# Fitting a minibinder to a Nitrospirota cyclase

A lysine juts from one helix of the target, a cyclase from Nitrospirota. Further along lie an aspartate and a greasy patch of leucine, methionine and isoleucine, with a strand and a loop nearby. Every structure and outcome here is computed rather than measured, so even plausible binding effects remain predictions.

The target sequence: MDMPTYMLMRLKVRDFFTWKKIYDTQLMKRIEVGLIEKYLFQGTDDTTEVTILYQAKDLARARAFSASPELRERMEKAGVVKGPEIYFLNSYSEAVAMASGF

The starting binder, 79 residues long: SKLEEDLRDFQTIKLQFQAYKADAQAIEARLLAKRKNGKITGAEEVELAETQEDIKDMQKGIELYEGKIAEAKAAIAAQ

Computed backbone of the complex, before any changes:
């Protein structure tokens, strides 16, 4: 059983609903690179601060996608004005649970 | 199992297409109301057409994943 890997993405957008409409059209692209959205967060004090947690089913494809010029171009066109900041993560608590046979 | 994990993933993806479709349908309803009242702008006509295409694409995604869910369920039942 493979350890779940995650990708955390933080960004600031000019307008949330303009960005979200474009973001929604890219669901198939995210699936193609093995990214399944777990949470989409807005800052409690600023709804244009967006944080997204994905499960990364294919770490190599997710890394290549995150570094791609295509992603940068799409972010600019969608009105991203800061970021994205991208982090690849393992869950310590899930790792412990898997090691103990759960 | 791998099949059960796949099924869970497919169900999650289908739900995301459904949620995105609902959001697009709300936009469409608002723009159609403006058209009915004679208040829709040229830019909003373009937005309406794009939104309607997005709805069609999201429906295709729903149908694709309904098929994948059915296949995964059948494979699990055959074990």
């Amino acid at each position: 059983m493979d350890m779940p890997t995650y990708m955390l993405m933080r960004l600031k957008v000019r307008d949330f609903f303009t960005w979200k409409k474009i973001y929604d059209t890219q669901l198939m692209k995210r699936i193609e690179v093995g990214l399944i959205e777990k949470y989409l967060f807005q800052g409690t004090d600023d709804t244009t601060e967006v944080t997204i947690l994905y499960q990364a089913k294919d770490l190599a494809r997710a890394r290549a996608f995150s570094a791609s010029p295509e992603l940068r171009e799409r972010m600019e066109k969608a009105g991203v004005v800061k970021g994205p900041e991208i982090y690849f993560l393992n869950s310590y608590s899930e790792a412990v649970a898997m090691a103990s046979g759960f | 199992s791998k099949l059960e994990e796949d099924l869970r993933d497919f169900q999650t993806i289908k739900l995301q297409f459904q949620a995105y479709k609902a959001d697009a349908q709300a936009i469409e309803a608002r723009l159609l109301a403006k058209r009915k009242n004679g208040k829709i702008t040229g830019a909003e006509e373009v937005e309406l057409a794009e939104t309607q295409e997005d709805i069609k694409d999201m429906q295709k995604g729903i149908e694709l994943y309904e098929g994948k869910i059915a296949e995964a369920k059948a494979a699990i039942a055959a074990q």

The binder meets this site with two helices. Each step mutates the best design so far, called the reference, and is compared with it.

## The charged centre and the flanking lysines

What is the predicted effect of Y20E on binding? Negative, and strongly so. Binder Y20, on helix 1, lies against target D24 and L27 and hydrogen-bonds to target R30 and E37. Glutamate forms a salt bridge with R30 but loses the E37 bond and brings negative charge close to D24, a likely source of repulsion. Binder D23 also loses its bridge to target K20.

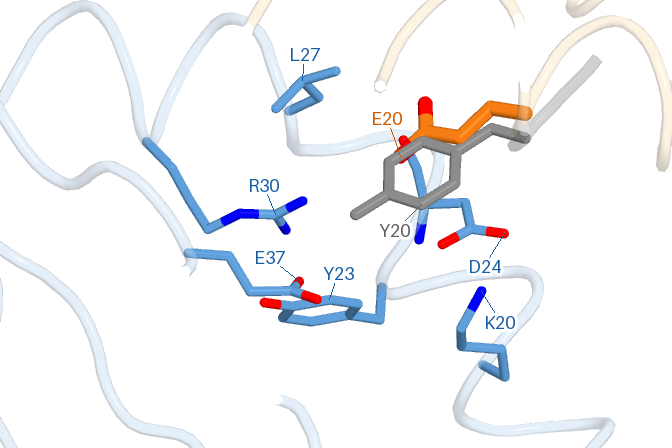
Y20E near target D24, L27, R30 and E37, with the old side chain gray, the new one orange and target residues blue. These views use one predicted model apiece and draw its polar contacts as dashes; only those that persist from model to model count as bonds in the text.

What verdict would you give T51E? Unfavourable; predicted binding goes down. On binder helix 2, the hydrogen bond from T51 to target K21 becomes a salt bridge, and binder D54 gains one too. The contacts do not explain the loss, though crowding acids around one lysine may carry a cost.

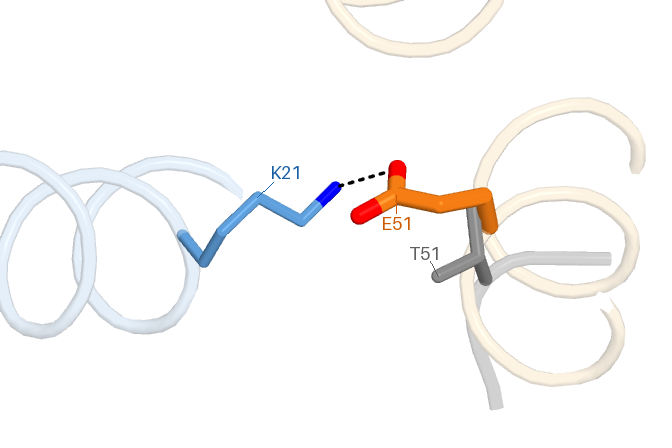
T51E beside target K21.

Is the variant with E5Q and T51V predicted to be the better binder? No, it is predicted to be far worse. Glutamine lacks the charge for binder E5's salt bridge with target K57, and valine lacks the hydroxyl that bonds to target K21. Either loss could be responsible.

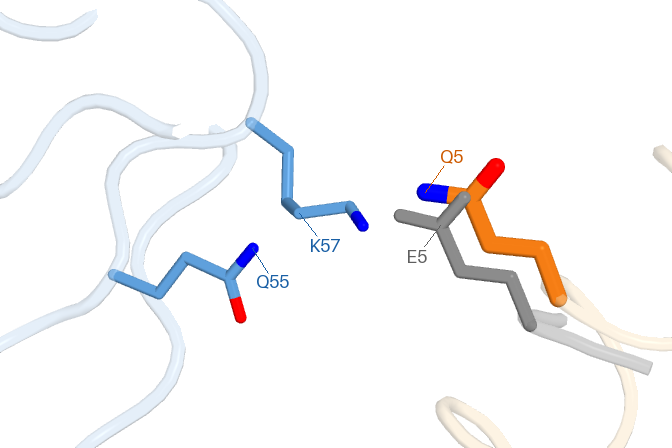
E5Q beside target Q55 and K57.

What does E47R do to binding? It is predicted to weaken it. Binder E47, on helix 2, forms a salt bridge with target K21, whereas arginine hardly reaches that lysine, probably because both are positive. Binder T51 loses its bond to K21 as well, although binder D54 picks up a bridge.

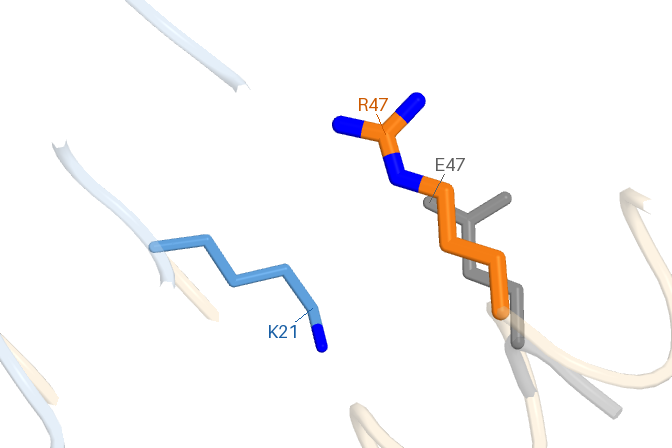
E47R beside target K21.

If the E5Y variant were built, would it beat the reference? Probably not; it is predicted to fall short. Tyrosine gives up the bridge to target K57 and finds no lasting contact in return. This isolated change suggests that the acid near the start of binder helix 1 is useful.

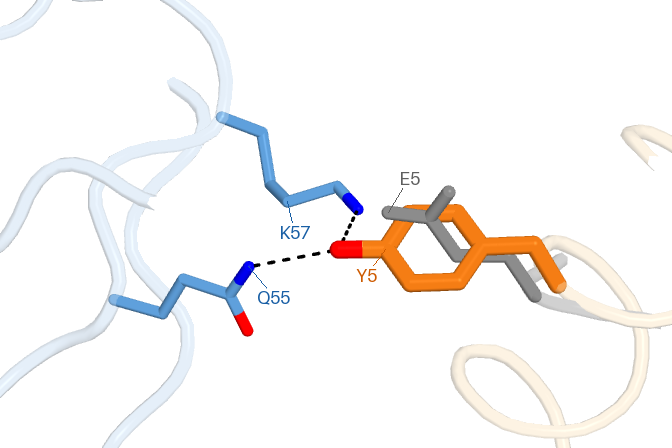
E5Y beside target Q55 and K57.

Do T51E and D54N together improve binding? No, the prediction is a regression. Binder E51 again bridges to target K21. Binder D54 only grazes target K21 and T25, and asparagine keeps just the brush with T25. Removing this neighbouring charge does not rescue E51, so acid crowding alone seems a poor explanation for its earlier loss.

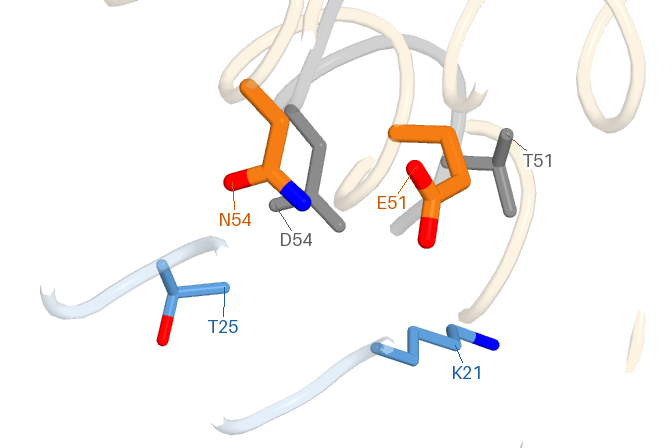
T51E and D54N beside target K21 and T25.

## The strand edge and the exposed helix face

How are Q16E and L64R predicted to affect binding? Negatively. Binder Q16 hydrogen-bonds to the backbone of target E37, while binder L64 skims target M28. The mutant adopts a different pose, with E16 bridging to target R61 and R64 to target E32. New salt bridges need not make up for a displaced interface.

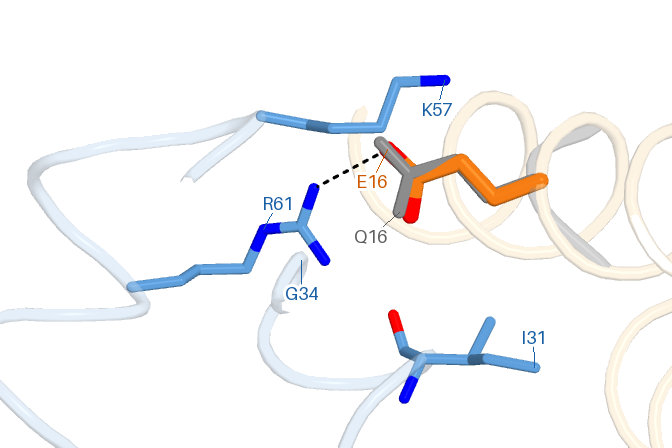
Q16E near target I31, G34, K57 and R61, with the old binder laid onto the new pose.

What is the verdict on E47S with Y65M? Unfavourable; predicted binding drops sharply. Serine loses the bridge to target K21. Binder Y65 lightly touches target M28 and I31, and methionine grazes only I31. The pose shifts, and despite new salt bridges, helix 1 loses its links from E5 to target K57, D9 to target I36 and Q16 to target E37. The blame cannot be divided between the mutations.

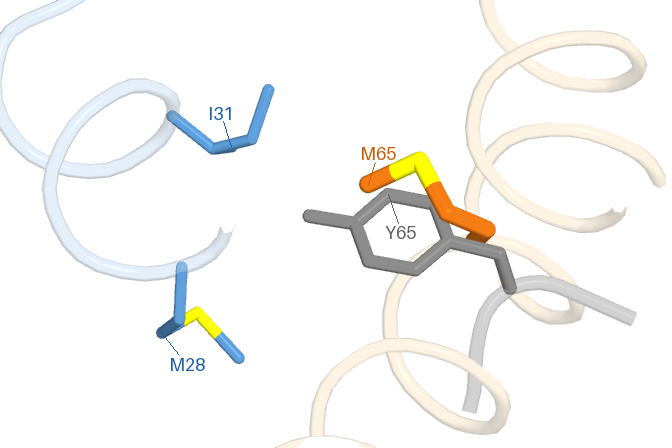
Y65M beside target M28 and I31.

Is the A24F variant predicted to bind better? Yes, it is predicted better. Alanine at this helix 1 position makes no lasting contact, while phenylalanine rests against target K21, D24 and T25. Even polar residues have carbon-rich stretches, and the ring probably gains by covering them. A24F joins the reference.

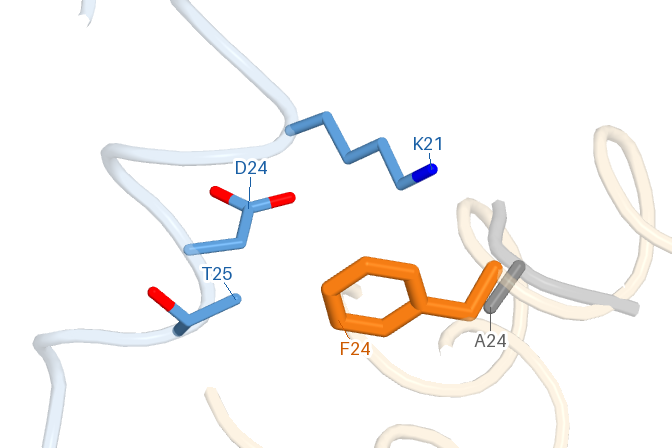
A24F beside target K21, D24 and T25.

What do E5R and L64K do to binding? They are predicted to weaken it. Binder K64 skims target M28 much as leucine does, but R5 gives up the bridge to target K57. That fits the earlier losses at position 5, though a cost from L64K cannot be excluded.

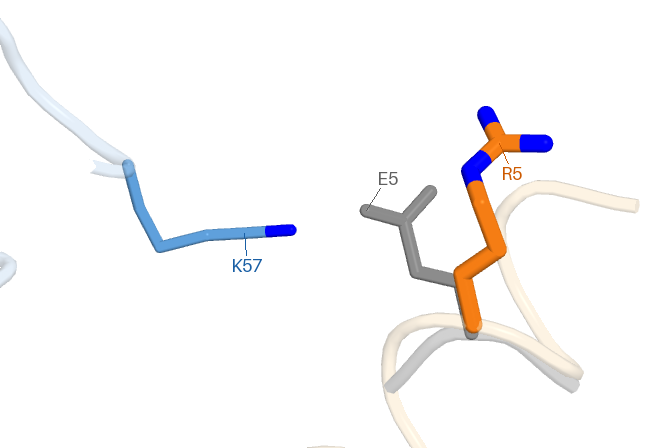
E5R beside target K57.

Would a variant carrying E47D and Y65F beat the reference? Most likely yes, according to the prediction. The shorter aspartate keeps the bridge to target K21. Without tyrosine's hydroxyl, binder F65 settles against target M28, a suitably nonpolar partner, although binder F17 loses contact with target I31. Neither mutation is tested alone, and both are carried forward.

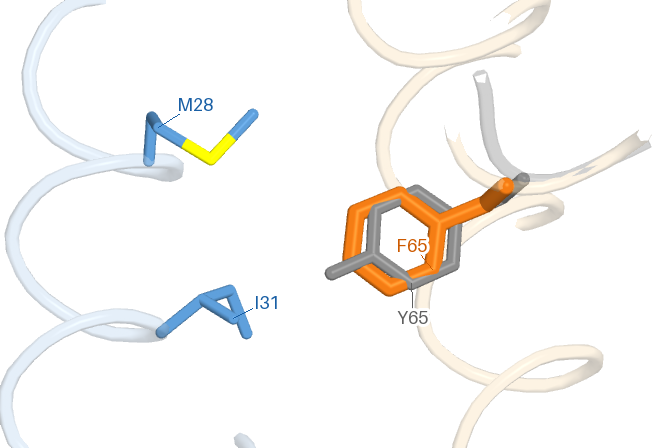
Y65F beside target M28 and I31.

## The central acids and the surrounding packing

Does Y20R represent an improvement? Yes, a predicted improvement. Arginine gives up tyrosine's contact with target L27 but forms salt bridges with target D24 and E37, and binder F65 now reaches target I31. Pairing with these acids apparently outweighs the nearby positive charges of target K20 and R30, consistent with glutamate faring badly here. Y20R enters the reference.

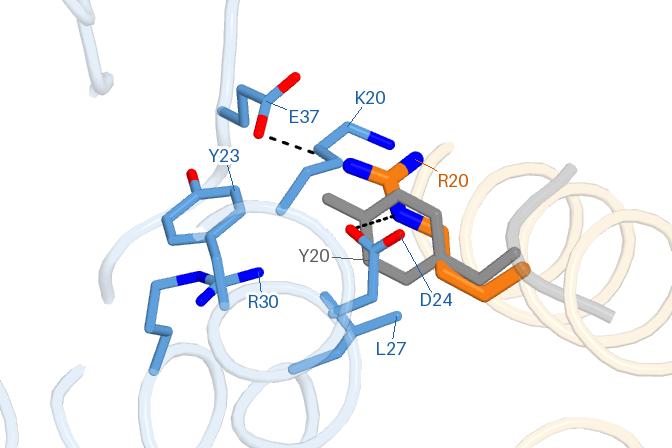
Y20R among target K20, D24, L27, R30 and E37.

What is the predicted effect of I13E with R20K? Strongly negative. Binder K20 keeps the bridge to target D24 but not to E37, perhaps because it lacks arginine's broad charged group. Binder I13 nestles against target I31 and I36; glutamate keeps only I31 and puts charge on a greasy surface. The helix 1 links from E5, D9 and Q16 to target K57, I36 and E37 also go. Either mutation may be responsible.

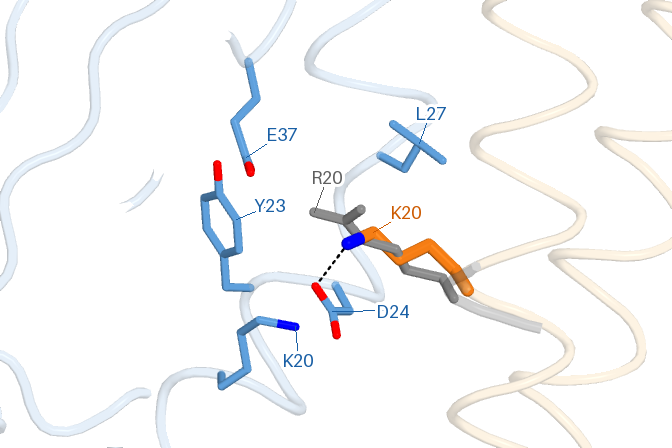
R20K near target K20, D24, L27 and E37.

What verdict would you give I13V with F24A? Unfavourable; predicted binding falls steeply. Valine still meets target I31 and I36, but alanine abandons the ring's contacts with target K21, D24 and T25. Binder I27 and D47 lose hold of K21 too. Given the earlier gain from A24F, its reversal is the likelier cause, though valine may contribute.

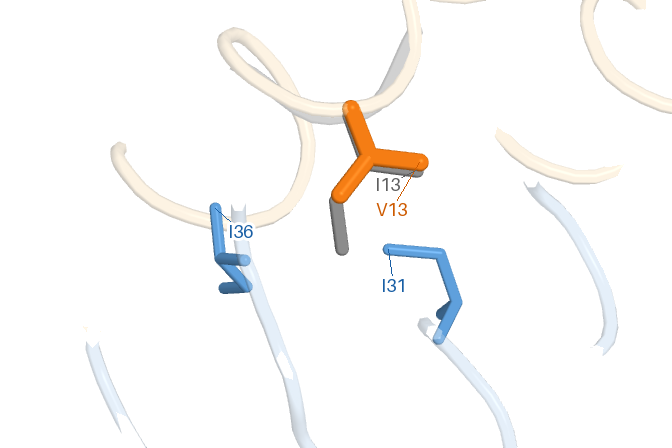
I13V beside target I31 and I36.

Is the M58G variant predicted to be the better binder? No, it is predicted to be much worse. In the reference, binder M58 only brushes target D24 and T25. With glycine that contact disappears, and binder R20 rearranges, trading its D24 salt bridge for a backbone hydrogen bond. Methionine may support the neighbouring side chains, and glycine may also destabilize helix 2.

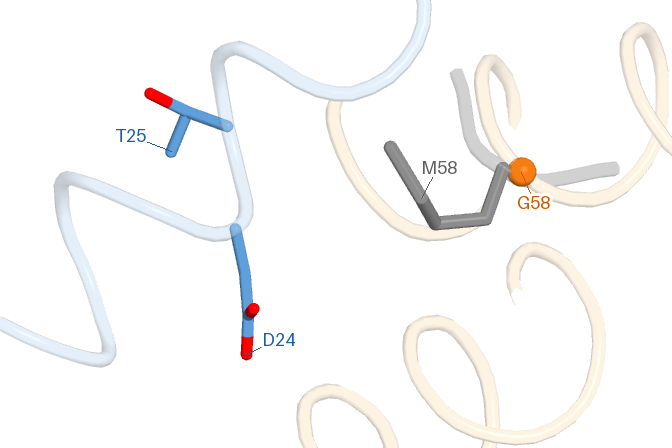
M58G beside target D24 and T25.

What do D9E and I27K do to binding? They are predicted to weaken it greatly. Binder E9 keeps aspartate's contact with target I36 and bridge to target K57, but binder E5 loses its own bridge. Binder I27 leans on target K21, and lysine puts a like charge there instead, while binder F24 and T51 lose their K21 contacts. Repulsion is plausible, but the paired mutations leave the cause open.

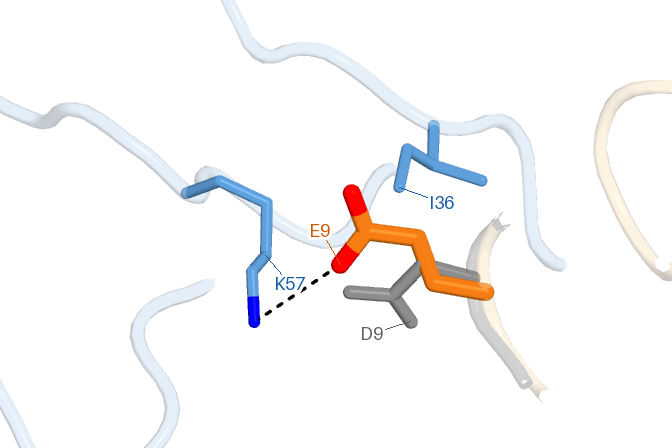
D9E beside target I36 and K57.

If built, would the variant with Q16N and I27F beat the reference? Probably not; it is expected to fall short. Binder N16 keeps the backbone bond to target E37 and adds contact with target L27. Binder F27 still meets target K21, but binder F24 and D47 lose that lysine. The larger ring may crowd them, although Q16N could also cost something.

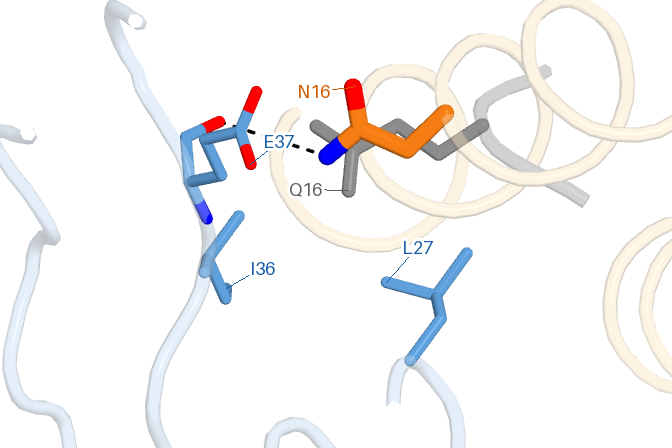
Q16N beside target L27, I36 and E37.

## The whole interface

The best design carries Y20R, A24F, E47D and Y65F. It is predicted to bind far better than the start, with a confidently modelled interface.

Its sequence: SKLEEDLRDFQTIKLQFQARKADFQAIEARLLAKRKNGKITGAEEVDLAETQEDIKDMQKGIELFEGKIAEAKAAIAAQ

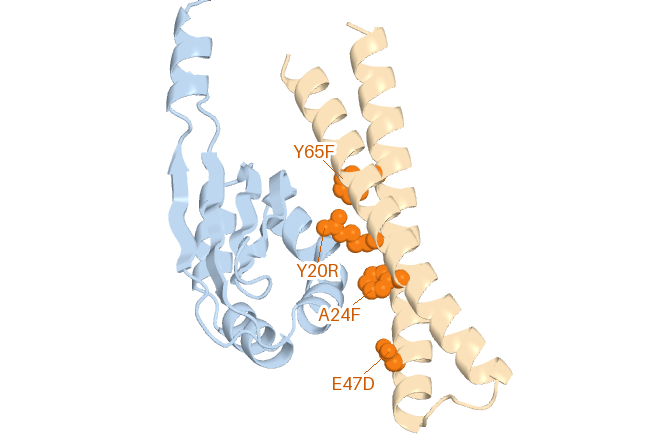
The final complex, with the target pale blue, the binder pale orange and the side chains that differ from the start as orange spheres.

At the centre, the predictions favor arginine at binder position 20, spanning target D24 and E37. Around target K21, they favor an aromatic ring at binder position 24, isoleucine at 27, an acid at 47 and threonine at 51, with methionine retained nearby at 58.

The target's nonpolar L27, M28, I31 and I36 are best met, in these models, by binder I13, F17, L64 and F65, although none of these is tested alone. Binder Q16 holds the backbone of target E37, and acids at binder positions 5 and 9 pair with target K57.

The predictions argue against an acid at binder position 20, glutamate at 51, glycine at 58, and positive charges facing target K21 or K57. They favor keeping these fitted contacts together over adding a salt bridge that displaces them.